# Substitutions in a minibinder against a histidine phosphatase family protein

The target was a histidine phosphatase family protein from Caldilineaceae.

Target sequence: MQLYLIRHAHTQAHTDVDAAAWTLSERGRQQALALAQAAFWPHVDRIVLSREAKTRLTIEPVLAKFKLPIVTDGRFDELHRGGWIADYSAHVAQAFAAPQTPAGAWESAADARQRFVSGIDALIDTYPHETIALVGHGLTLSLYRAHLLGQPTVKLADWQNLPFAAVALVEPQTHQLLSDFRAVG

Starting minibinder sequence: MKLELTKEELQKLEEAIAMVAALEAIKEGKAKPKLTNSDVLADYNPEDHEEQMKLYSKYEKFLKSL

This is the structural model for those sequences.
Amino acid sequence: MQLYLIRHAHTQAHTDVDAAAWTLSERGRQQALALAQAAFWPHVDRIVLSREAKTRLTIEPVLAKFKLPIVTDGRFDELHRGGWIADYSAHVAQAFAAPQTPAGAWESAADARQRFVSGIDALIDTYPHETIALVGHGLTLSLYRAHLLGQPTVKLADWQNLPFAAVALVEPQTHQLLSDFRAVG
Amino acid sequence: MKLELTKEELQKLEEAIAMVAALEAIKEGKAKPKLTNSDVLADYNPEDHEEQMKLYSKYEKFLKSL
Repeated sequence: MQLYLIRHAHTQAHTDVDAAAWTLSERGRQQALALAQAAFWPHVDRIVLSREAKTRLTIEPVLAKFKLPIVTDGRFDELHRGGWIADYSAHVAQAFAAPQTPAGAWESAADARQRFVSGIDALIDTYPHETIALVGHGLTLSLYRAHLLGQPTVKLADWQNLPFAAVALVEPQTHQLLSDFRAVG
Repeated sequence: MKLELTKEELQKLEEAIAMVAALEAIKEGKAKPKLTNSDVLADYNPEDHEEQMKLYSKYEKFLKSL
């Protein structure tokens, strides 16, 4: 199985709905259009999404060009967050530095990584010969990247520098990052 | 005082205005109860944030000059 990992495009906050239902910003729509021009899409057999609307919205222009089957799996949802955070970058650094310990009301980094890896293992078992494009989220993709590289914790800068609609290519059964995350366009 | 922005700068200012308004609504309890500032800040990028806040500061100064 070859796996393209894609961070969802930039979103627009809406205070009258849950964050899982947020839509793309104008910049995010431009990113989704650019993503649809990538040369790898003709080689993709299946799209995998989290349950969050932004992941589907990121590939909507792709679906206009290609008929691809879609699988939705909550194991690829973003790291579950809660509470008011006074310093977001410092809180993320805390979560990454102590992965077994929930940072306040947040899901622990180890739990988020474990459910993401479990989802990938299920994809390997079900679709061992497919090329899959998976649209996920910044914190969980950073955790999975660190896992593939044998890093015990995520480097904060690697999360901070992960572009929207960035694409990586991985071979998960061999724990190989074949091409690191790179912005489209 | 004039506020002259490129198309790209205007887009980033609009993002900053929306972000600040959302964070204030959450803090004041005017947003949906499950929302936290973590949700708004999950799309954080440090280079975007720095430029967004610089443009937002120019915008606030412009508004005060009216």

All structures and binding outcomes described here were computed, and none was measured.

1. Leu41Ser was predicted to be strongly deleterious relative to the starting design, which remained the working design. Leu41, in the binder's second helix, had rested against the target's Tyr88, whereas the serine mutant could not be placed reliably on the target. Leucine offers an aromatic ring a broad nonpolar surface, and a small, polar serine probably left that ring poorly covered.

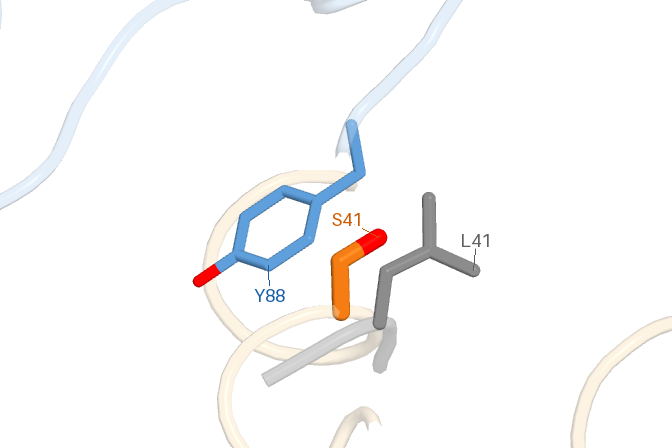
Close-up of Leu41Ser near the target's Tyr88, with the old side chain in gray, the new one in orange and target residues in blue. These views use one predicted model apiece and draw its polar contacts as dashes; the text goes by what most predictions agree on, which may be fewer bonds.

2. Leu23His scored below the working design and was dropped. Leu23, in the first helix, only grazed the target's Trp84, while histidine lay against it. The added contact does not explain the loss. One possibility is that a polar ring suited the binder's own helix packing less well than leucine did.

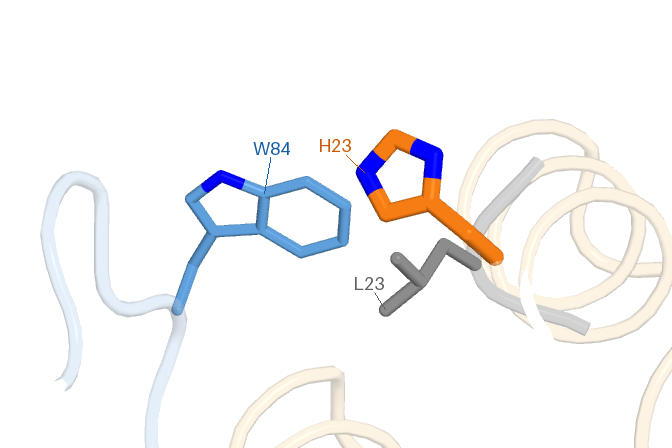
Close-up of Leu23His beside the target's Trp84.

3. Ser38Arg was far inferior by the score and was discarded. Ser38, in the second helix, had sat against the target's Arg81, but with arginine there the model found no dependable binding arrangement. A long, positively charged side chain could have both crowded this spot and repelled the target's arginine.

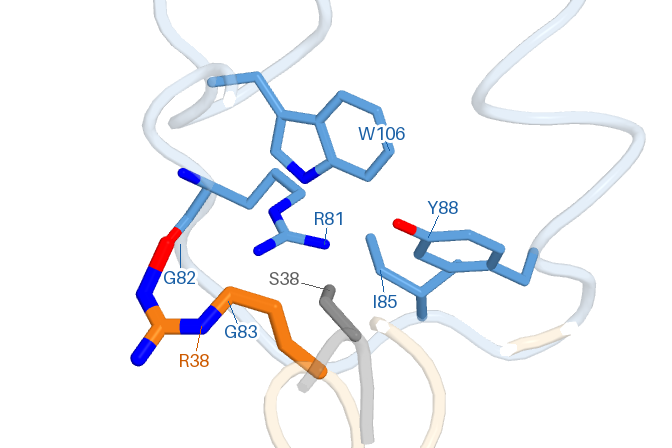
Close-up of Ser38Arg with the target's Arg81, Gly82, Gly83, Ile85, Tyr88 and Trp106.

4. Thr36Val + Leu41Phe scored far below the working design, and neither substitution was kept. Thr36, in the loop before the second helix, had touched the target's Gly82 and Gly83, and Leu41 had met the target's Tyr88. The mutant's position on the target was uncertain. Valine removes a hydroxyl group and phenylalanine adds a rigid, bulky ring, but this pairing cannot show which change did the harm.

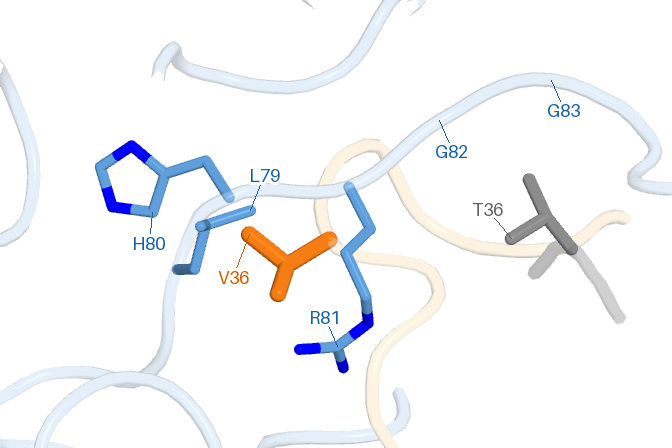
Close-up of Thr36Val, laid onto the earlier design's pose, near the target's Arg81, Gly82 and Gly83.

5. Ala31Leu was predicted to be deleterious and was set aside. Ala31, in the loop after the first helix, had nestled against the target's Thr15, and the leucine mutant gave no trustworthy complex. Where two loops approach closely, a methyl group may be all that fits comfortably.

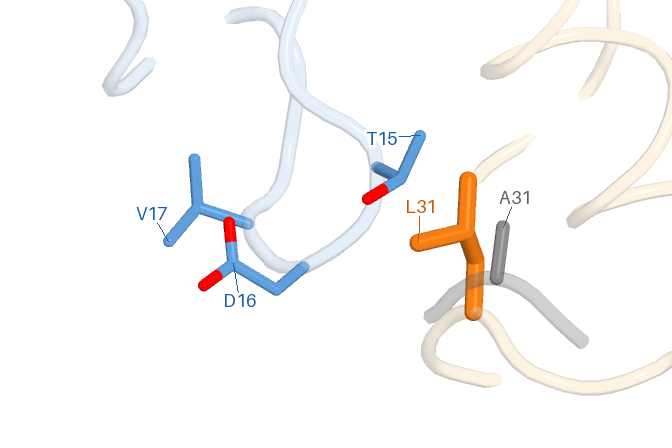
Close-up of Ala31Leu beside the target's Thr15, Asp16 and Val17.

6. Lys32Asn + Asp48Tyr was superior by the score and became the working design. In the binder's loop, Asn32 kept lysine's backbone-to-backbone hydrogen bond with the target's Thr15 and its contacts with Asp16 and Val17, but no longer reached Asp18. In the third helix, Tyr48 lay against the target's Arg27, where aspartate had formed a salt bridge.

Elsewhere, the binder's Asp43 traded its hydrogen bonds to the target's Thr11 for a salt bridge with Arg7. The backbone of the binder's Ser38 bonded to the target's Arg81, and the binder's Asn45 bonded to the backbone of the target's Gln160. With two substitutions and these wider shifts, neither residue can be credited alone.

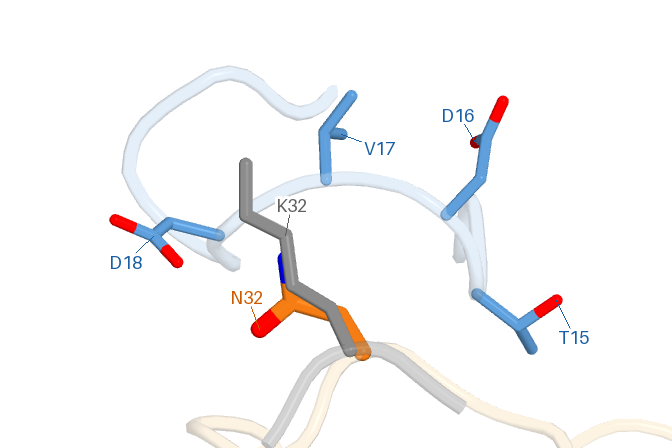
Close-up of Lys32Asn with the target's Thr15, Asp16, Val17 and Asp18.

7. Ser38Tyr scored far below the new working design and was rejected. Ser38 had been hydrogen-bonded through its backbone to the target's Arg81, whereas the tyrosine mutant had no well-defined placement. Tyrosine is uncharged, so charge repulsion cannot account for both this result and that of Ser38Arg. The simpler inference is that position 38 had little room for a large side chain.

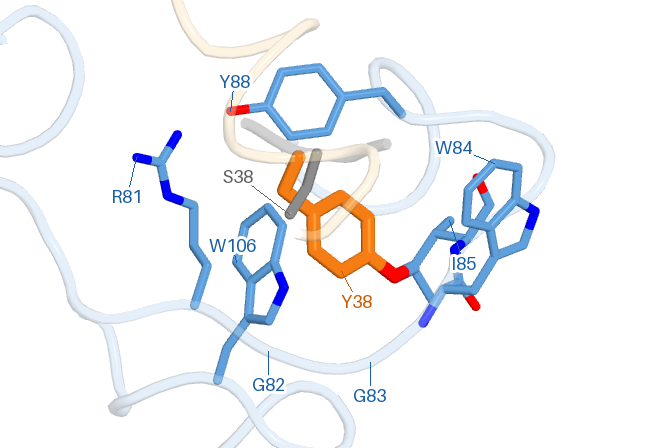
Close-up of Ser38Tyr among the target's Arg81, Trp84, Ile85, Tyr88 and Trp106.

8. Asp39Ala + Ala42Ser was predicted to be neutral, so the working design was unchanged. Both positions lie in the second helix. Asp39 had formed a salt bridge with the target's Arg81 and touched Ala19 and Trp22, of which alanine retained only Trp22. Ala42 had been just within reach of several target residues, including Arg81, and serine made a hydrogen bond to that arginine. The new bond may have offset the lost salt bridge, although each substitution might equally have mattered little.

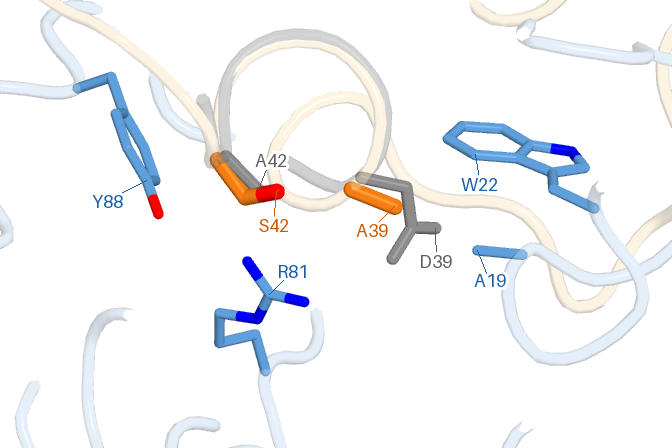
Close-up of Asp39Ala + Ala42Ser with the target's Ala19, Trp22, Arg81 and Tyr88.

9. Pro46Lys was predicted to be beneficial and was carried forward. Pro46, at the start of the third helix, had leaned on the target's Gln160. Lysine kept that contact and added a hydrogen bond between the two backbones. Proline lacks an amide hydrogen and restricts the main chain, so the gain may have come from removing it more than from lysine's charge. Other contacts also shifted: the binder's Val40 met the target's Trp22, while the binder's Ser38 lost its backbone bond to the target's Arg81.

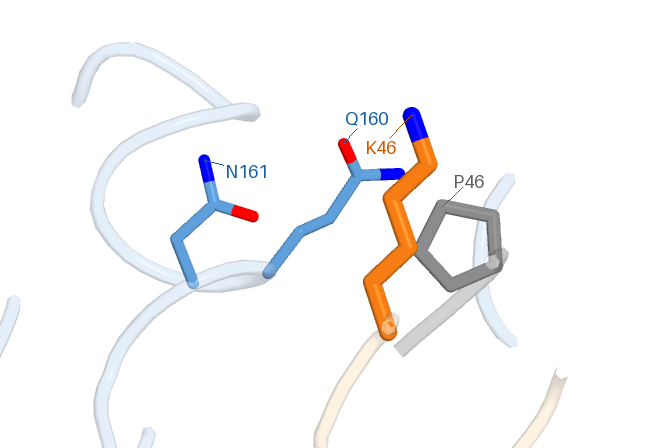
Close-up of Pro46Lys beside the target's Gln160 and Asn161.

10. With Asn32Pro, the design scored far below the working design, and asparagine stayed. Asn32 had shared a backbone hydrogen bond with the target's Thr15 and touched Asp16 and Val17, but proline made no persistent contact with the target. The binder's neighboring Ala31 also left Thr15, and contacts farther away were lost. Proline's ring probably forced this loop out of the shape that matched the target.

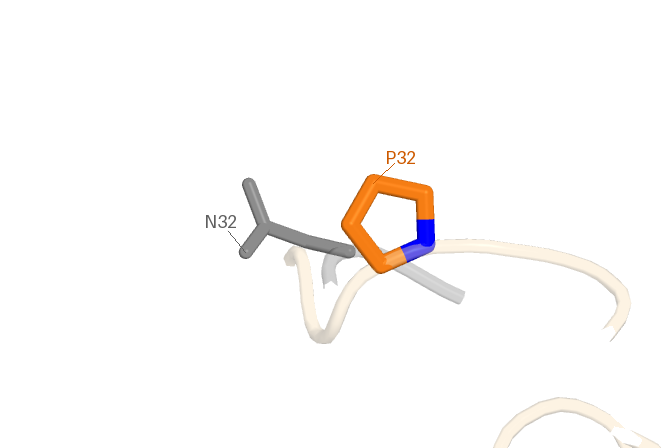
Close-up of Asn32Pro, with the earlier binder laid onto the mutant's pose.

11. Tyr48Leu scored above the working design and replaced it. By this stage Tyr48 touched the target's His10, Arg27 and Phe164 and hydrogen-bonded to its Gln31. Leucine kept only the contacts with Arg27 and Phe164, so a compact nonpolar side chain may simply have fitted better between the arginine's hydrocarbon stem and the aromatic ring. The binder's Lys12 also drew away from the target's Arg27, perhaps easing repulsion, although the binder's Glu51 lost a salt bridge to that same arginine.

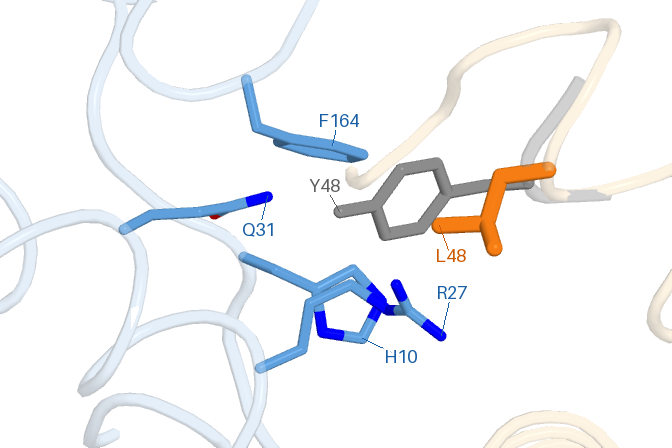
Close-up of Tyr48Leu with the target's His10, Arg27, Gln31 and Phe164.

12. Gln52Leu was predicted to be highly deleterious and was not adopted. Gln52, in the third helix, had made only glancing contact with the target's His10, yet the leucine mutant could not be positioned with any certainty. So marginal a contact does not explain so large a loss.

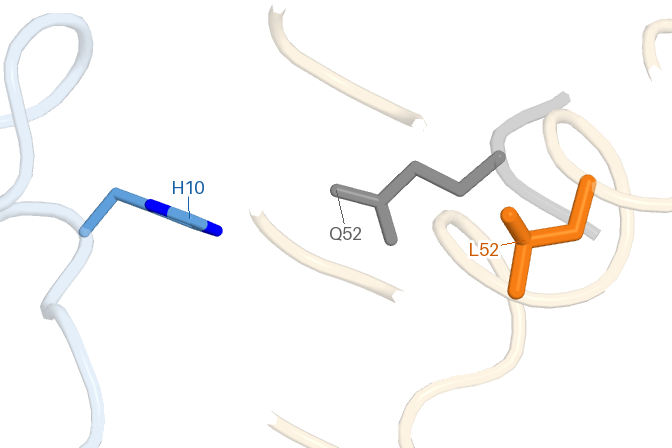
Close-up of Gln52Leu, laid onto the earlier design's pose, near the target's His10.

13. Asn45Gln was much inferior by the score, leaving the working design as it was. Asn45, in the loop before the third helix, had hydrogen-bonded to the backbone of the target's Leu162 and rested against Phe164. With glutamine, the modelled complex became unreliable. The two side chains carry the same amide group and differ by one methylene, which suggests that this site demanded a precise reach.

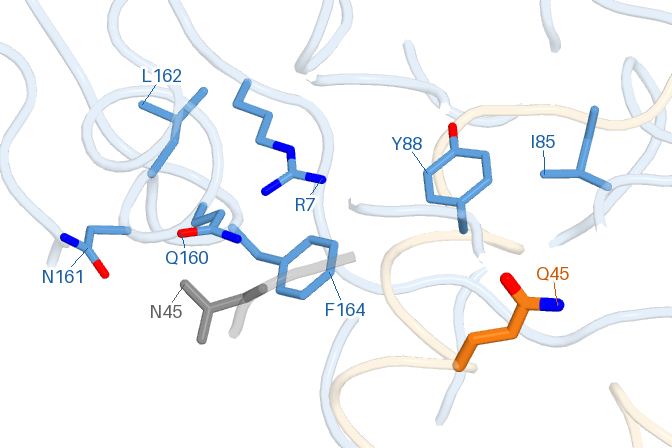
Close-up of Asn45Gln, laid onto the earlier design's pose, with the target's Gln160, Asn161, Leu162 and Phe164.

14. Asn32Leu + Lys46Asn scored far below the working design, and both substitutions were discarded. Asn32 had run along the target's Thr15, Asp16 and Val17, bonding to Thr15 through the backbone and now also to Asp18. Lys46 had held its backbone bond to the target's Gln160. No credible arrangement emerged for the mutant. Leucine's side chain cannot hydrogen-bond to an aspartate, and asparagine may have altered the start of the third helix, but the two effects cannot be separated.

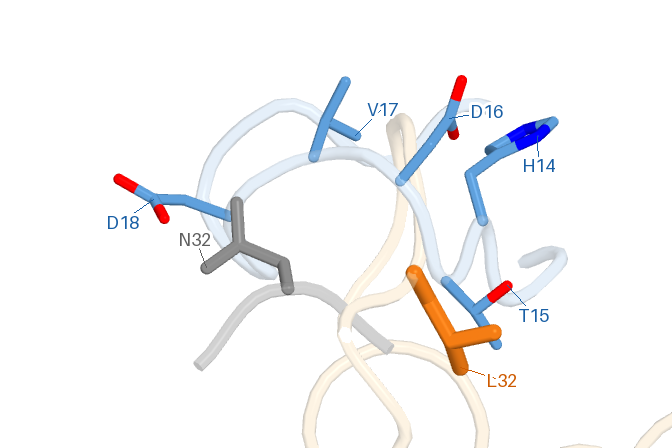
Close-up of Asn32Leu, laid onto the earlier design's pose, along the target's His14, Thr15, Asp16, Val17 and Asp18.

15. For Glu15Lys the prediction was strongly deleterious, and glutamate was retained. Glu15, in the first helix, had touched the target's His10 and formed a salt bridge with its Arg27. The lysine mutant had no secure placement on the target. Reversing the charge probably turned an attraction to Arg27 into a repulsion.

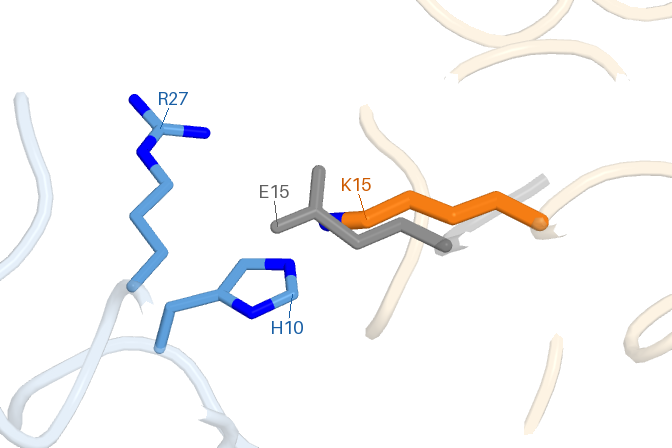
Close-up of Glu15Lys with the target's His10 and Arg27.

16. Leu35Gln scored about level with the working design and was not carried forward. Leu35, in the loop before the second helix, had contacted the target's Thr15, Asp18, Ala19 and Trp22. Glutamine stayed against Asp18 and hydrogen-bonded to the backbone of Ala19, possibly making up for the lost nonpolar contact. The binder's Asn32 also lost its backbone bond to the target's Thr15, while the binder's Ala25 came to touch that threonine. Losing this bond was therefore tolerable here, which suggests that Asn32Pro had disturbed more than the bond alone.

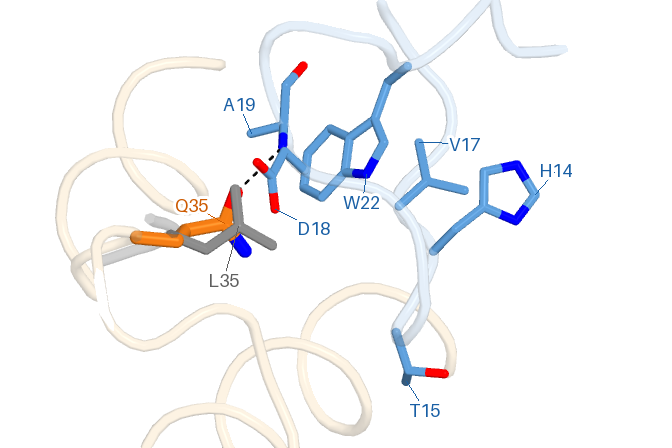
Close-up of Leu35Gln with the target's Thr15, Asp18, Ala19 and Trp22.

17. Gln11Leu was predicted to be neutral, and the working design stood. Gln11, in the first helix, had lain against the target's Arg27, and leucine touched both Arg27 and Glu26. Extra nonpolar contact beside these charged residues apparently offered no net advantage.

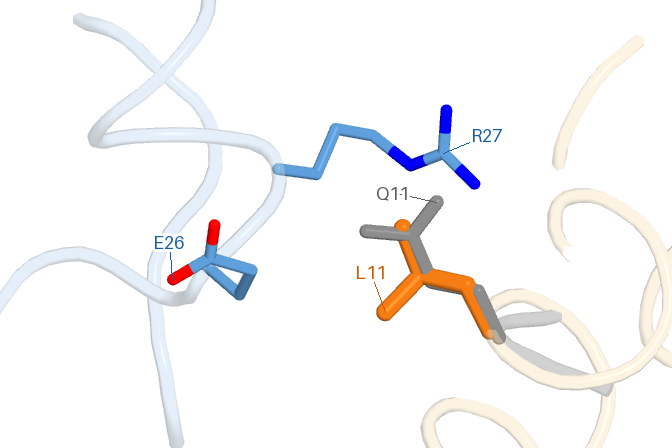
Close-up of Gln11Leu beside the target's Glu26 and Arg27.

The best design overall was the one produced by mutant 11, carrying Lys32Asn + Pro46Lys + Asp48Leu relative to the start. It scored far above the starting design, and its interface was predicted with confidence.

Final minibinder sequence: MKLELTKEELQKLEEAIAMVAALEAIKEGKANPKLTNSDVLADYNKELHEEQMKLYSKYEKFLKSL

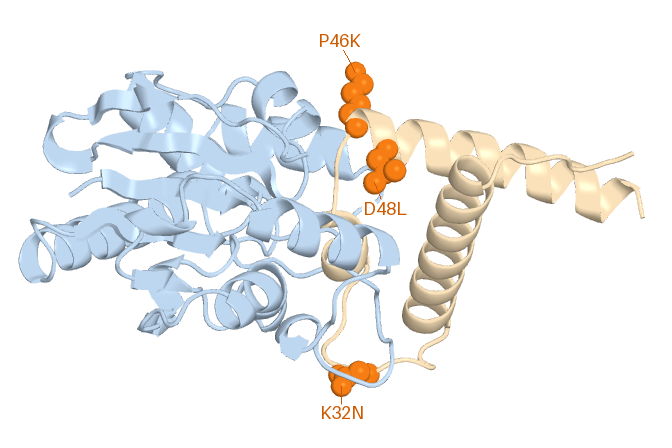
The whole final complex, with the target in pale blue, the binder in pale orange and the side chains that differ from the start as orange spheres.

Against this target, the predictions favored a close fit along the binder's second helix and the loops on either side. Position 38 did best as a small serine beside the target's Arg81, Tyr88 and Trp106, and position 41 as a leucine against Tyr88. Position 45 favored asparagine, whose short amide reached the backbone of the target's Leu162. Lysine outperformed proline at 46, probably by allowing a backbone bond to the target's Gln160. Along the target's loop from Thr15 to Asp18, the preferred binder residues were a small alanine at 31 and a polar asparagine at 32, although asparagine's advantage over lysine was never isolated.

Around the target's Arg27, the predictions favored a negative charge at binder position 15 and a compact nonpolar leucine at 48, which also reached the target's Phe164. The binder's Asn37, Asp43 and Tyr44 made hydrogen bonds to the target in the final model, but their importance went untested. Positions 11 and 35 accepted either glutamine or leucine, and Asp39Ala + Ala42Ser was tolerated as a pair.

The predictions argued against bulk at 31 or 38, proline at 32 or 46, serine at 41, a longer amide at 45 and a positive charge at 15. They also disfavored histidine at 23 and leucine at 52, for reasons the interface contacts did not reveal. Throughout, suitable size, charge and backbone geometry appeared to matter more to predicted binding than simply touching more of the target.